# Editing a minibinder against a Lachnospiraceae FMN-binding protein

The target is an FMN-binding protein from Lachnospiraceae.

Target sequence: MYQDGEYTAIAVCEPDEDEDFTAYQLSVTVTIENDKIVALSNITGDGDSQNVSYIRRASEGTSKIKGVSAQILETGTLENIDTVSRATCSSKAILEACRNALDAAKVTQ

Starting binder sequence: DEDPEDLAEFIAELARRQVDLMSYLLKHRGEPGAREEFERGVERLYRLWKIAERLAKKYPGMRELRDLARALKRSYEKYKREYESQ

Predicted structure:
């Protein structure tokens, strides 16, 4: 159960051998309403031009590949989210940052 | 399976961004870290060229991948020479 609001959280995105970017910190702002993620915004990395492309591919996908953001917003949860090919590490970093935001939003009693 | 048209578009985007960055770094070559970032850019162009070559062999009917590999080779060689001349 989550408190409604906006939560900004981070994760580290580390490339695999076949990805062409330097490890960086990724930030995301998650909007929560009624225990659901209703928006993702400010999905940003370190400003490196290549990382901009990987983050965009992971979050927005392509005309043929559904991105992580659309997948999350379909259900408002982090369940059953597929990583985006050729942006797998950025996909995982977005998911980890979203998980960290949800953890910060948890109502403890 | 991967979509060769999507792969060509994505590699082309990465190449375009890297080439734009190389031009920027030459213009700002006096700034701290610019030479090191330029060197990393030369390495990235080399890797993109080799990825494009591998994909062109895997998808031989996809002319865009062959064209991309050739363009990346030219870019890599150009900027490697620029780096070595500094």
């Amino acid at each position: 159960m989550y408190q409604d609001g906006e939560y900004t959280a981070i994760a580290v995105c580390e490339p695999d051998e076949d990805e062409d970017f330097t490890a960086y910190q990724l930030s995301v702002t998650v909007t929560i309403e009624n225990d659901k993620i209703v928006a993702l915004s400010n999905i940003t990395g370190d400003g490196d031009s290549q990382n901009v492309s990987y983050i965009r591919r992971a979050s927005e996908g392509t005309s043929k590949i559904k991105g992580v953001s659309a997948q999350i917003l379909e259900t408002g949860t982090l369940e059953n989210i597929d990583t985006v090919s050729r942006a797998t590490c950025s996909s995982k970093a977005i998911l980890e940052a979203c998980r960290n935001a949800l953890d910060a939003a948890k109502v403890t009693q | 399976d991967e979509d060769p048209e999507d792969l060509a578009e994505f590699i082309a985007e990465l190449a375009r961004r890297q080439v734009d960055l190389m031009s920027y770094l030459l213009k700002h070559r006096g700034e701290p870290g610019a030479r090191e970032e330029f060197e990393r850019g030369v390495e990235r162009l080399y890797r993109l060229w080799k990825i494009a070559e591998r994909l062109a062999k895997k998808y031989p009917g996809m002319r865009e991948l062959r064209d991309l590999a050739r363009a990346l080779k030219r870019s890599y060689e150009k900027y490697k020479r620029e780096y070595e001349s500094q």

Every structure and binding outcome described here is a computational prediction rather than a measurement.

## Round 1: F38L/R54K

What happens with F38L/R54K, both in the binder's helix 2? The pair scores above the start and becomes the working design. Neither position holds a steady contact before or after, and binder E13 stops resting against target S53, so the contacts do not explain the gain.

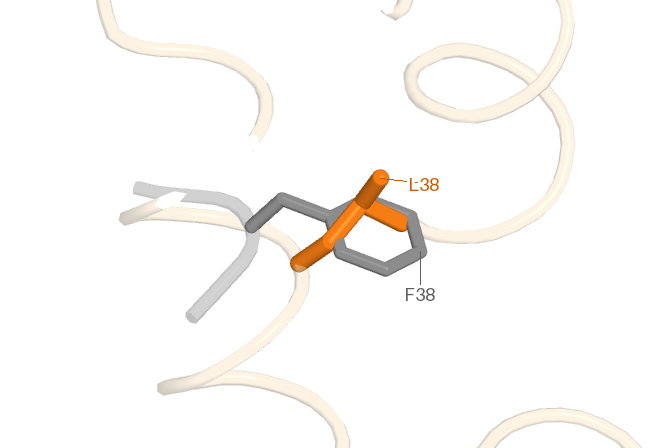
F38L has no target residue near enough to draw; close-ups show the old side chain in gray, the new one in orange and target residues in blue. These views use one predicted model apiece and draw its polar contacts as dashes; the text follows the consensus of the predictions, so the two can differ.

## Round 2: Q18V/E39K

How does Q18V/E39K fare? Computed binding goes up, and both edits are kept. Binder position 18, in helix 1, only grazes target Q50 as either residue, while position 39 in helix 2 makes no lasting contact. Binder R17 now sits near the like-charged target R56, which hardly accounts for an improvement.

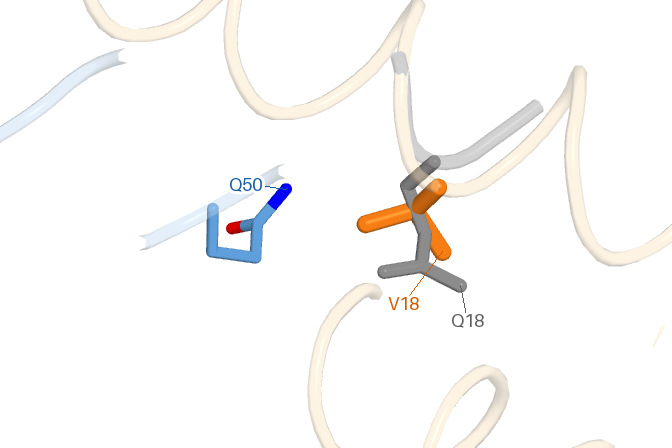
Q18V is shown beside target Q50.

## Round 3: D1S/L48R

What does D1S/L48R do? It ranks worse than the working design and is dropped. The binder's first residue stays free of the target, while R48 in helix 2 gains a hydrogen bond to target Q50 where leucine had no steady partner. An added bond does not guarantee a better design.

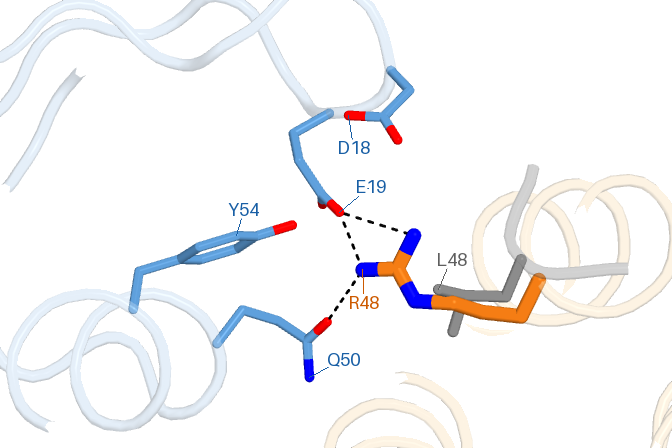
L48R is shown with target D18, E19, Q50 and Y54.

## Round 4: R17D/L48R

What if L48R comes with R17D? The predicted effect is strongly negative, and the pair is set aside. Binder R17, in helix 1, lies against target S49 and hydrogen-bonds to S53. Aspartate might seem a better neighbor for target R56, but the variant cannot be placed reliably, so its contacts are unknown.

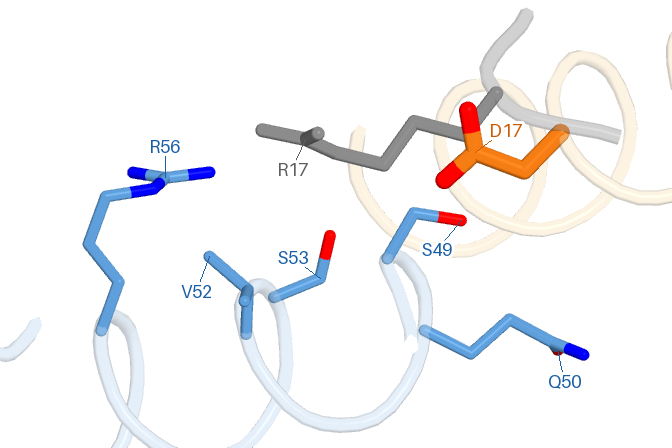
R17D is shown with target S49, Q50, V52, S53 and R56.

## Round 5: E2K/F10Y

How does E2K/F10Y compare? It scores far below the working design, with no dependable binding arrangement. Binder E2, in the opening loop, normally forms a salt bridge with target R86, and F10 in helix 1 nestles among target S53, Y54, R57 and R86. Lysine could repel that arginine and the tyrosine hydroxyl could crowd the site, but the two effects cannot be separated.

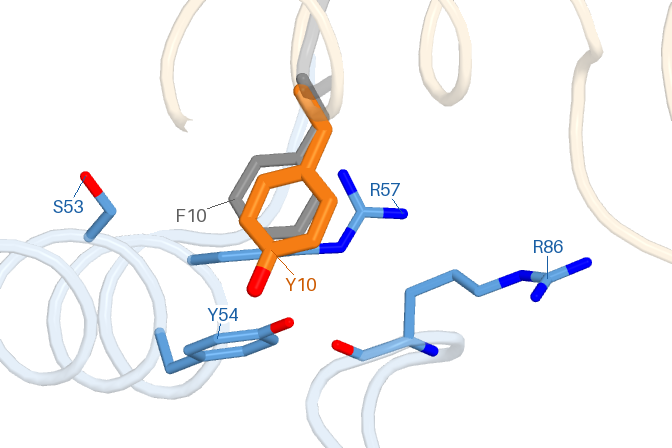
F10Y is laid onto the earlier design's pose, among target S53, Y54, R57 and R86.

## Round 6: L48R

What does L48R do alone? It is predicted to impair binding and is not kept. The arginine forms a salt bridge with target D20 and a hydrogen bond with target Q50, neither available to leucine. These favorable-looking contacts leave the loss unexplained.

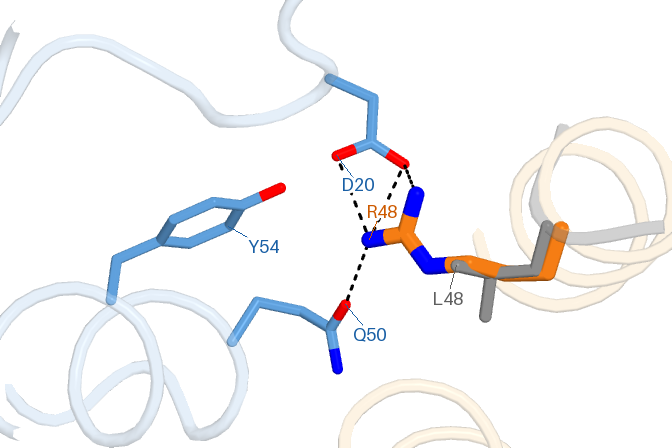
L48R is shown with target D20, Q50 and Y54.

## Round 7: R66A

Where does R66A, in helix 3, rank? It ranks better and joins the working design. Neither side chain steadily touches the target, so any benefit is presumably indirect.

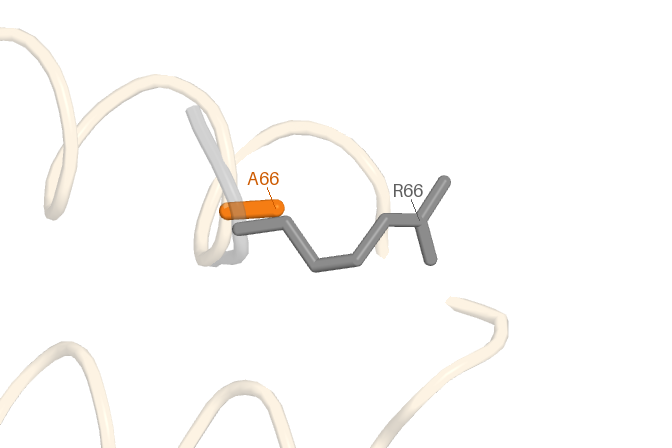
R66A is shown with no target residue close enough to draw.

## Round 8: R17A/R47Q

What follows from R17A/R47Q? Computed binding goes down sharply, so both arginines stay. Binder A17 loses the hydrogen bond to target S53 and only brushes S49 and Q50. In helix 2, Q47 trades a salt bridge with target D20 for a glancing contact. Either lost polar interaction could contribute.

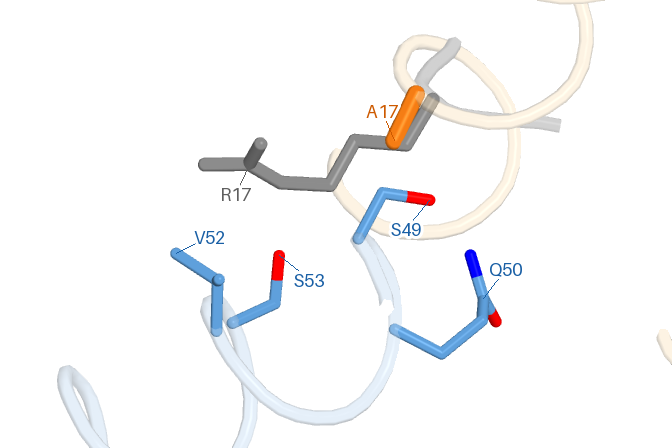
R17A is shown with target S49, Q50, V52 and S53.

## Round 9: R17D/M62S

How does R17D fare alongside the loop edit M62S? The pair scores below the working design and is discarded. Binder D17 still lies against target S49 but lacks the hydrogen bond to S53, and position 62 has no steady contact either way. Binder K58 also comes near target R86. The missing bond and this possible repulsion may outweigh removing a positive charge beside target R56.

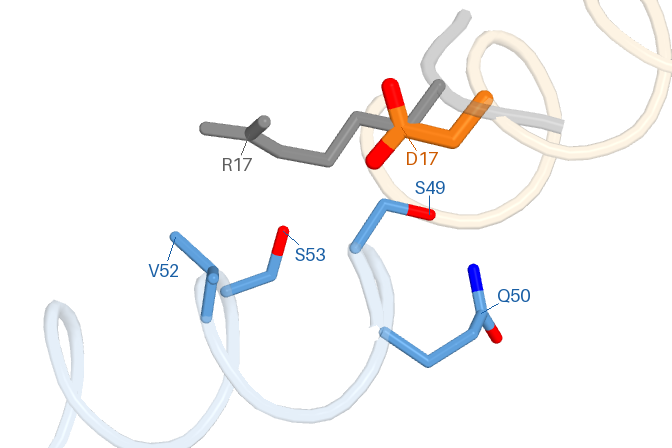
R17D is shown with target S49, Q50, V52 and S53.

## Round 10: R17D/L48R/Y59F

What about R17D/L48R/Y59F? It ranks far worse, and the working design stands. Of the three original binder residues, only R17 has steady target contacts. As in round 4, the variant has no trustworthy placement, so removing a hydroxyl at loop position 59 does not rescue the pair.

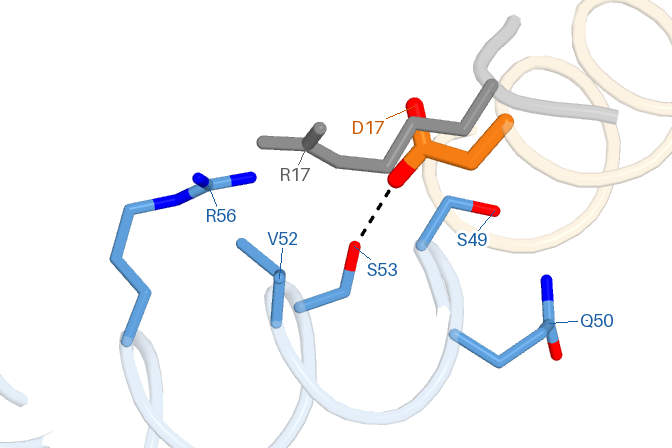
R17D is shown near target S49, Q50, V52, S53 and R56.

## Round 11: L7S/A15L

What comes of L7S/A15L in helix 1? The predicted effect is positive, and both edits carry forward. Binder S7 leans on target R86 as leucine did, while position 15 remains without a steady partner.

Elsewhere, binder D6 gains contact and a hydrogen bond with target T62, and binder R17 exchanges its packing against target S49 for a hydrogen bond to that residue's backbone. Binder D3 loses its packing against target K64, and binder L14 its backbone hydrogen bond to target Q50. The helix may be settling differently, though neither edit can be credited alone.

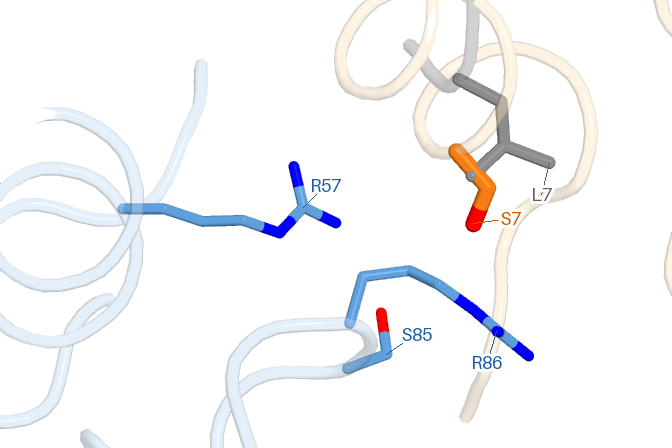
L7S is shown with target R57, S85 and R86.

## Round 12: R17D

What does R17D do by itself? Computed binding is about unchanged, and R17 stays. Aspartate retains the hydrogen bond to target S53 but gives up the one to the S49 backbone. Either charge therefore seems acceptable in this design, perhaps because both reach S53.

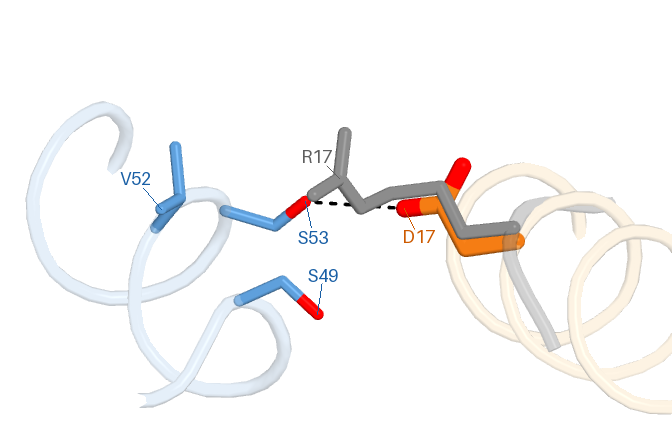
R17D is shown with target S49, V52 and S53.

## Round 13: E2Q/D6F

How does the design respond to E2Q/D6F? The pair is predicted to impair binding severely and is rejected. Binder E2 touches target S85 and pairs with R86, while binder D6 forms a salt bridge with target R57 and a hydrogen bond with T62. The variant cannot be positioned with confidence, plausibly because it removes two negative charges facing a positive patch.

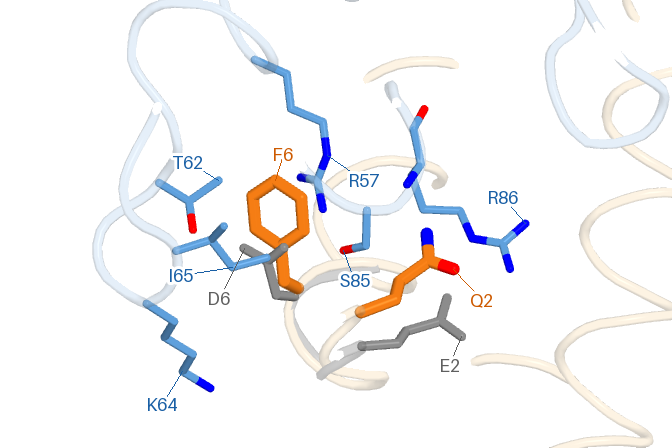
D6F and E2Q are laid onto the earlier design's pose, with target R57, T62, K64, I65, S85 and R86.

## Round 14: F10R

What is the effect of F10R? It scores far below the working design, which keeps F10. The binder adopts a different pose, with R10 just skimming target E19 and the ring's contacts with target S53, Y54, R57 and R86 gone. A site flanked by two arginines probably suits a neutral ring much better than another positive charge.

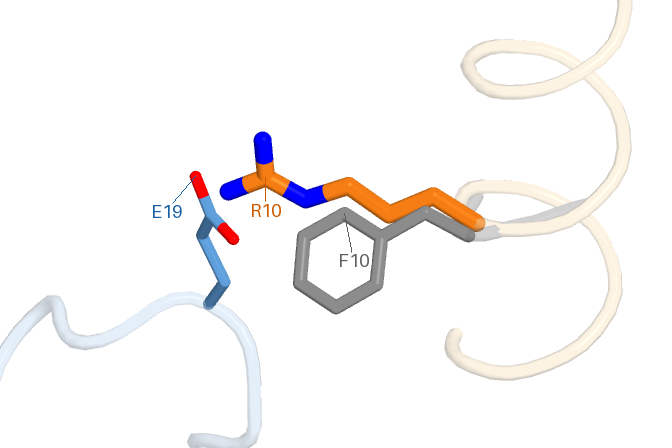
F10R is shown near target E19, with the old binder laid onto the new pose.

## Round 15: E2D/F10M/R44K

Where does E2D/F10M/R44K land? It ranks far worse, yields no reliable complex and is dropped. The edits preserve charge or hydrophobicity but change shape and reach. That could disturb binder E2's salt bridge with target R86, the fit at position 10, or the salt bridge from R44 in helix 2 to target D48.

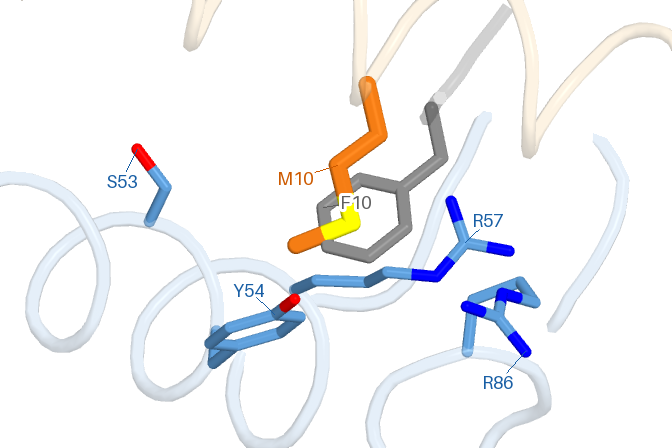
F10M is shown with target S53, Y54, R57 and R86.

## Round 16: E9A/R17D/L48R

What happens with E9A/R17D/L48R? Computed binding goes up sharply, and all three edits enter the working design. Binder position 9, in helix 1, has no steady contact before or after. Binder D17 keeps the hydrogen bond to target S53, loses the one to S49 and gains a backbone hydrogen bond with Q50. Binder L48 by now rests against target D20; arginine adds a salt bridge to it and hydrogen bonds to its backbone and to target Q50.

Nearby, binder R44 leaves target D48 and bonds to the D20 backbone, while binder R47 loses its own bond to that backbone. Binder D6 and L21 gain contact with target I65 and Q50, respectively.

Arginines gathering around the acidic target D20 may explain the gain. Yet R17D/L48R ranks far worse in rounds 4 and 10, so its value appears to depend on E9A, the earlier L7S/A15L, or both.

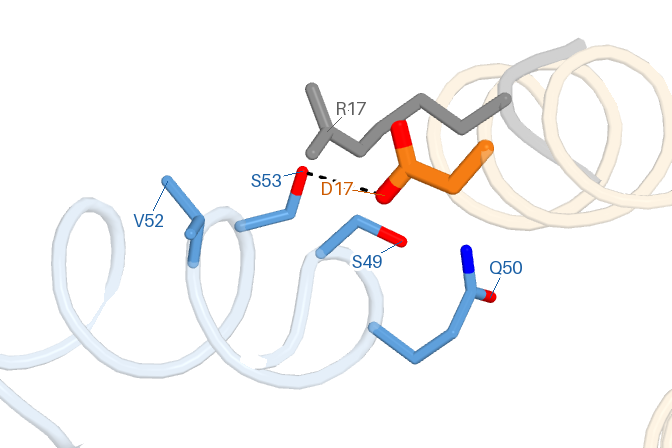
R17D is shown with target S49, Q50, V52 and S53.

## Round 17: F10A/L14E/R44K

How does F10A/L14E/R44K compare? The predicted effect is large and negative, with no credible placement, so none is kept. Alanine removes the ring at position 10, and glutamate puts a charge where binder L14 meets target Y54. Lysine probably cannot reproduce binder R44's network with target D20, F21, T22 and Q50. Any of these could contribute.

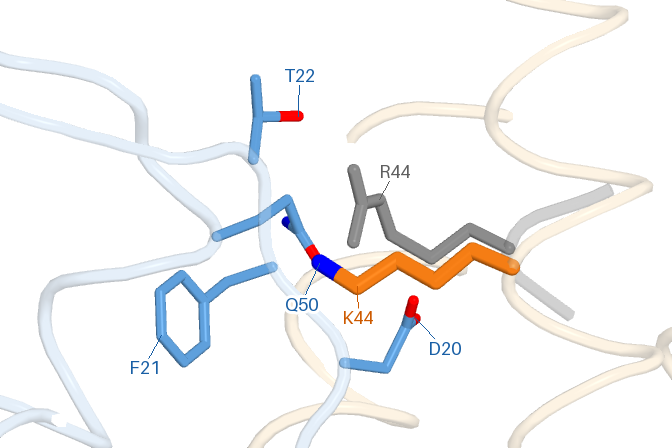
R44K is laid onto the earlier design's pose, with target D20, F21, T22 and Q50.

## Round 18: F10H

What does F10H do? It ranks far worse, and F10 stays. The prediction settles on no reliable arrangement. Histidine is aromatic but smaller and more polar, which suggests that a ring alone is not enough among target S53, Y54, R57 and R86.

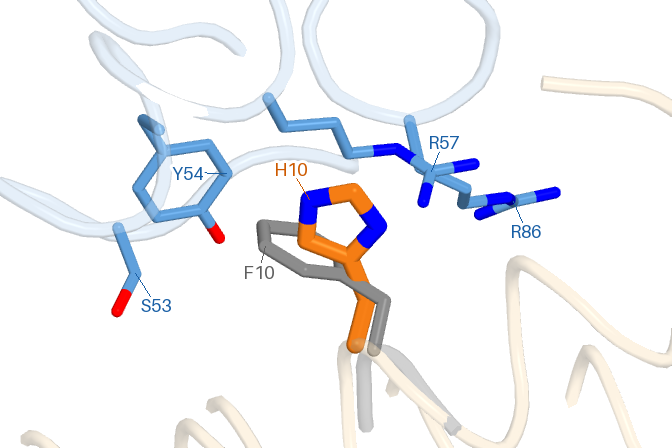
F10H is laid onto the earlier design's pose, among target S53, Y54, R57 and R86.

## The resulting design

The best design is that of round 16, which ranks far better than the start and carries L7S/E9A/A15L/R17D/Q18V/F38L/E39K/L48R/R54K/R66A. Its interface is predicted with confidence.

Final sequence: DEDPEDSAAFIAELLRDVVDLMSYLLKHRGEPGAREELKRGVERLYRRWKIAEKLAKKYPGMRELADLARALKRSYEKYKREYESQ

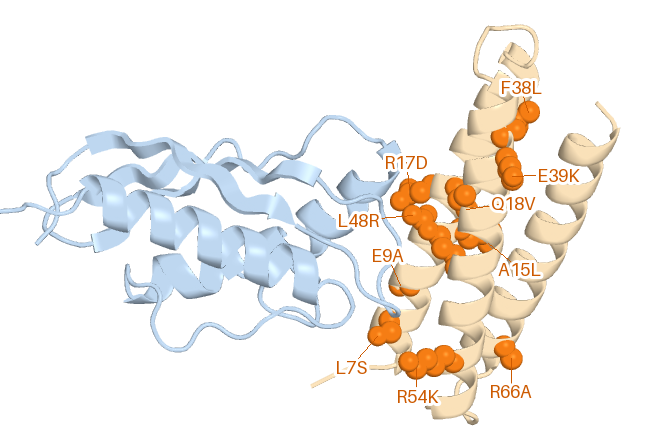
The final complex shows the target in pale blue and the binder in pale orange, with side chains that differ from the start as orange spheres.

## What this target wants from a binder

The predictions favor phenylalanine at binder position 10, set among target S53, Y54, R57 and R86, with binder L14 also against Y54. Every variant lacking F10 ranks far worse, although only arginine and histidine are tested alone.

They also favor complementary charges. Near the binder's N-terminus, acidic E2, D3, E5, D6 and E13 meet the target's R86, K64, R57 and R56. On helix 2, R44, R47 and R48 surround target D20, and binder K54 pairs with target E17 and D18. Binder position 17 appears to need a hydrogen-bonding partner for target S53 more than a particular charge.

The changes to avoid are replacing F10 and, on the evidence of combined edits, removing the acids at 2 and 6 or the arginines at 44 and 47. R17D/L48R is favored only in the design that also carries S7, A9 and L15, so those residues are best carried over together.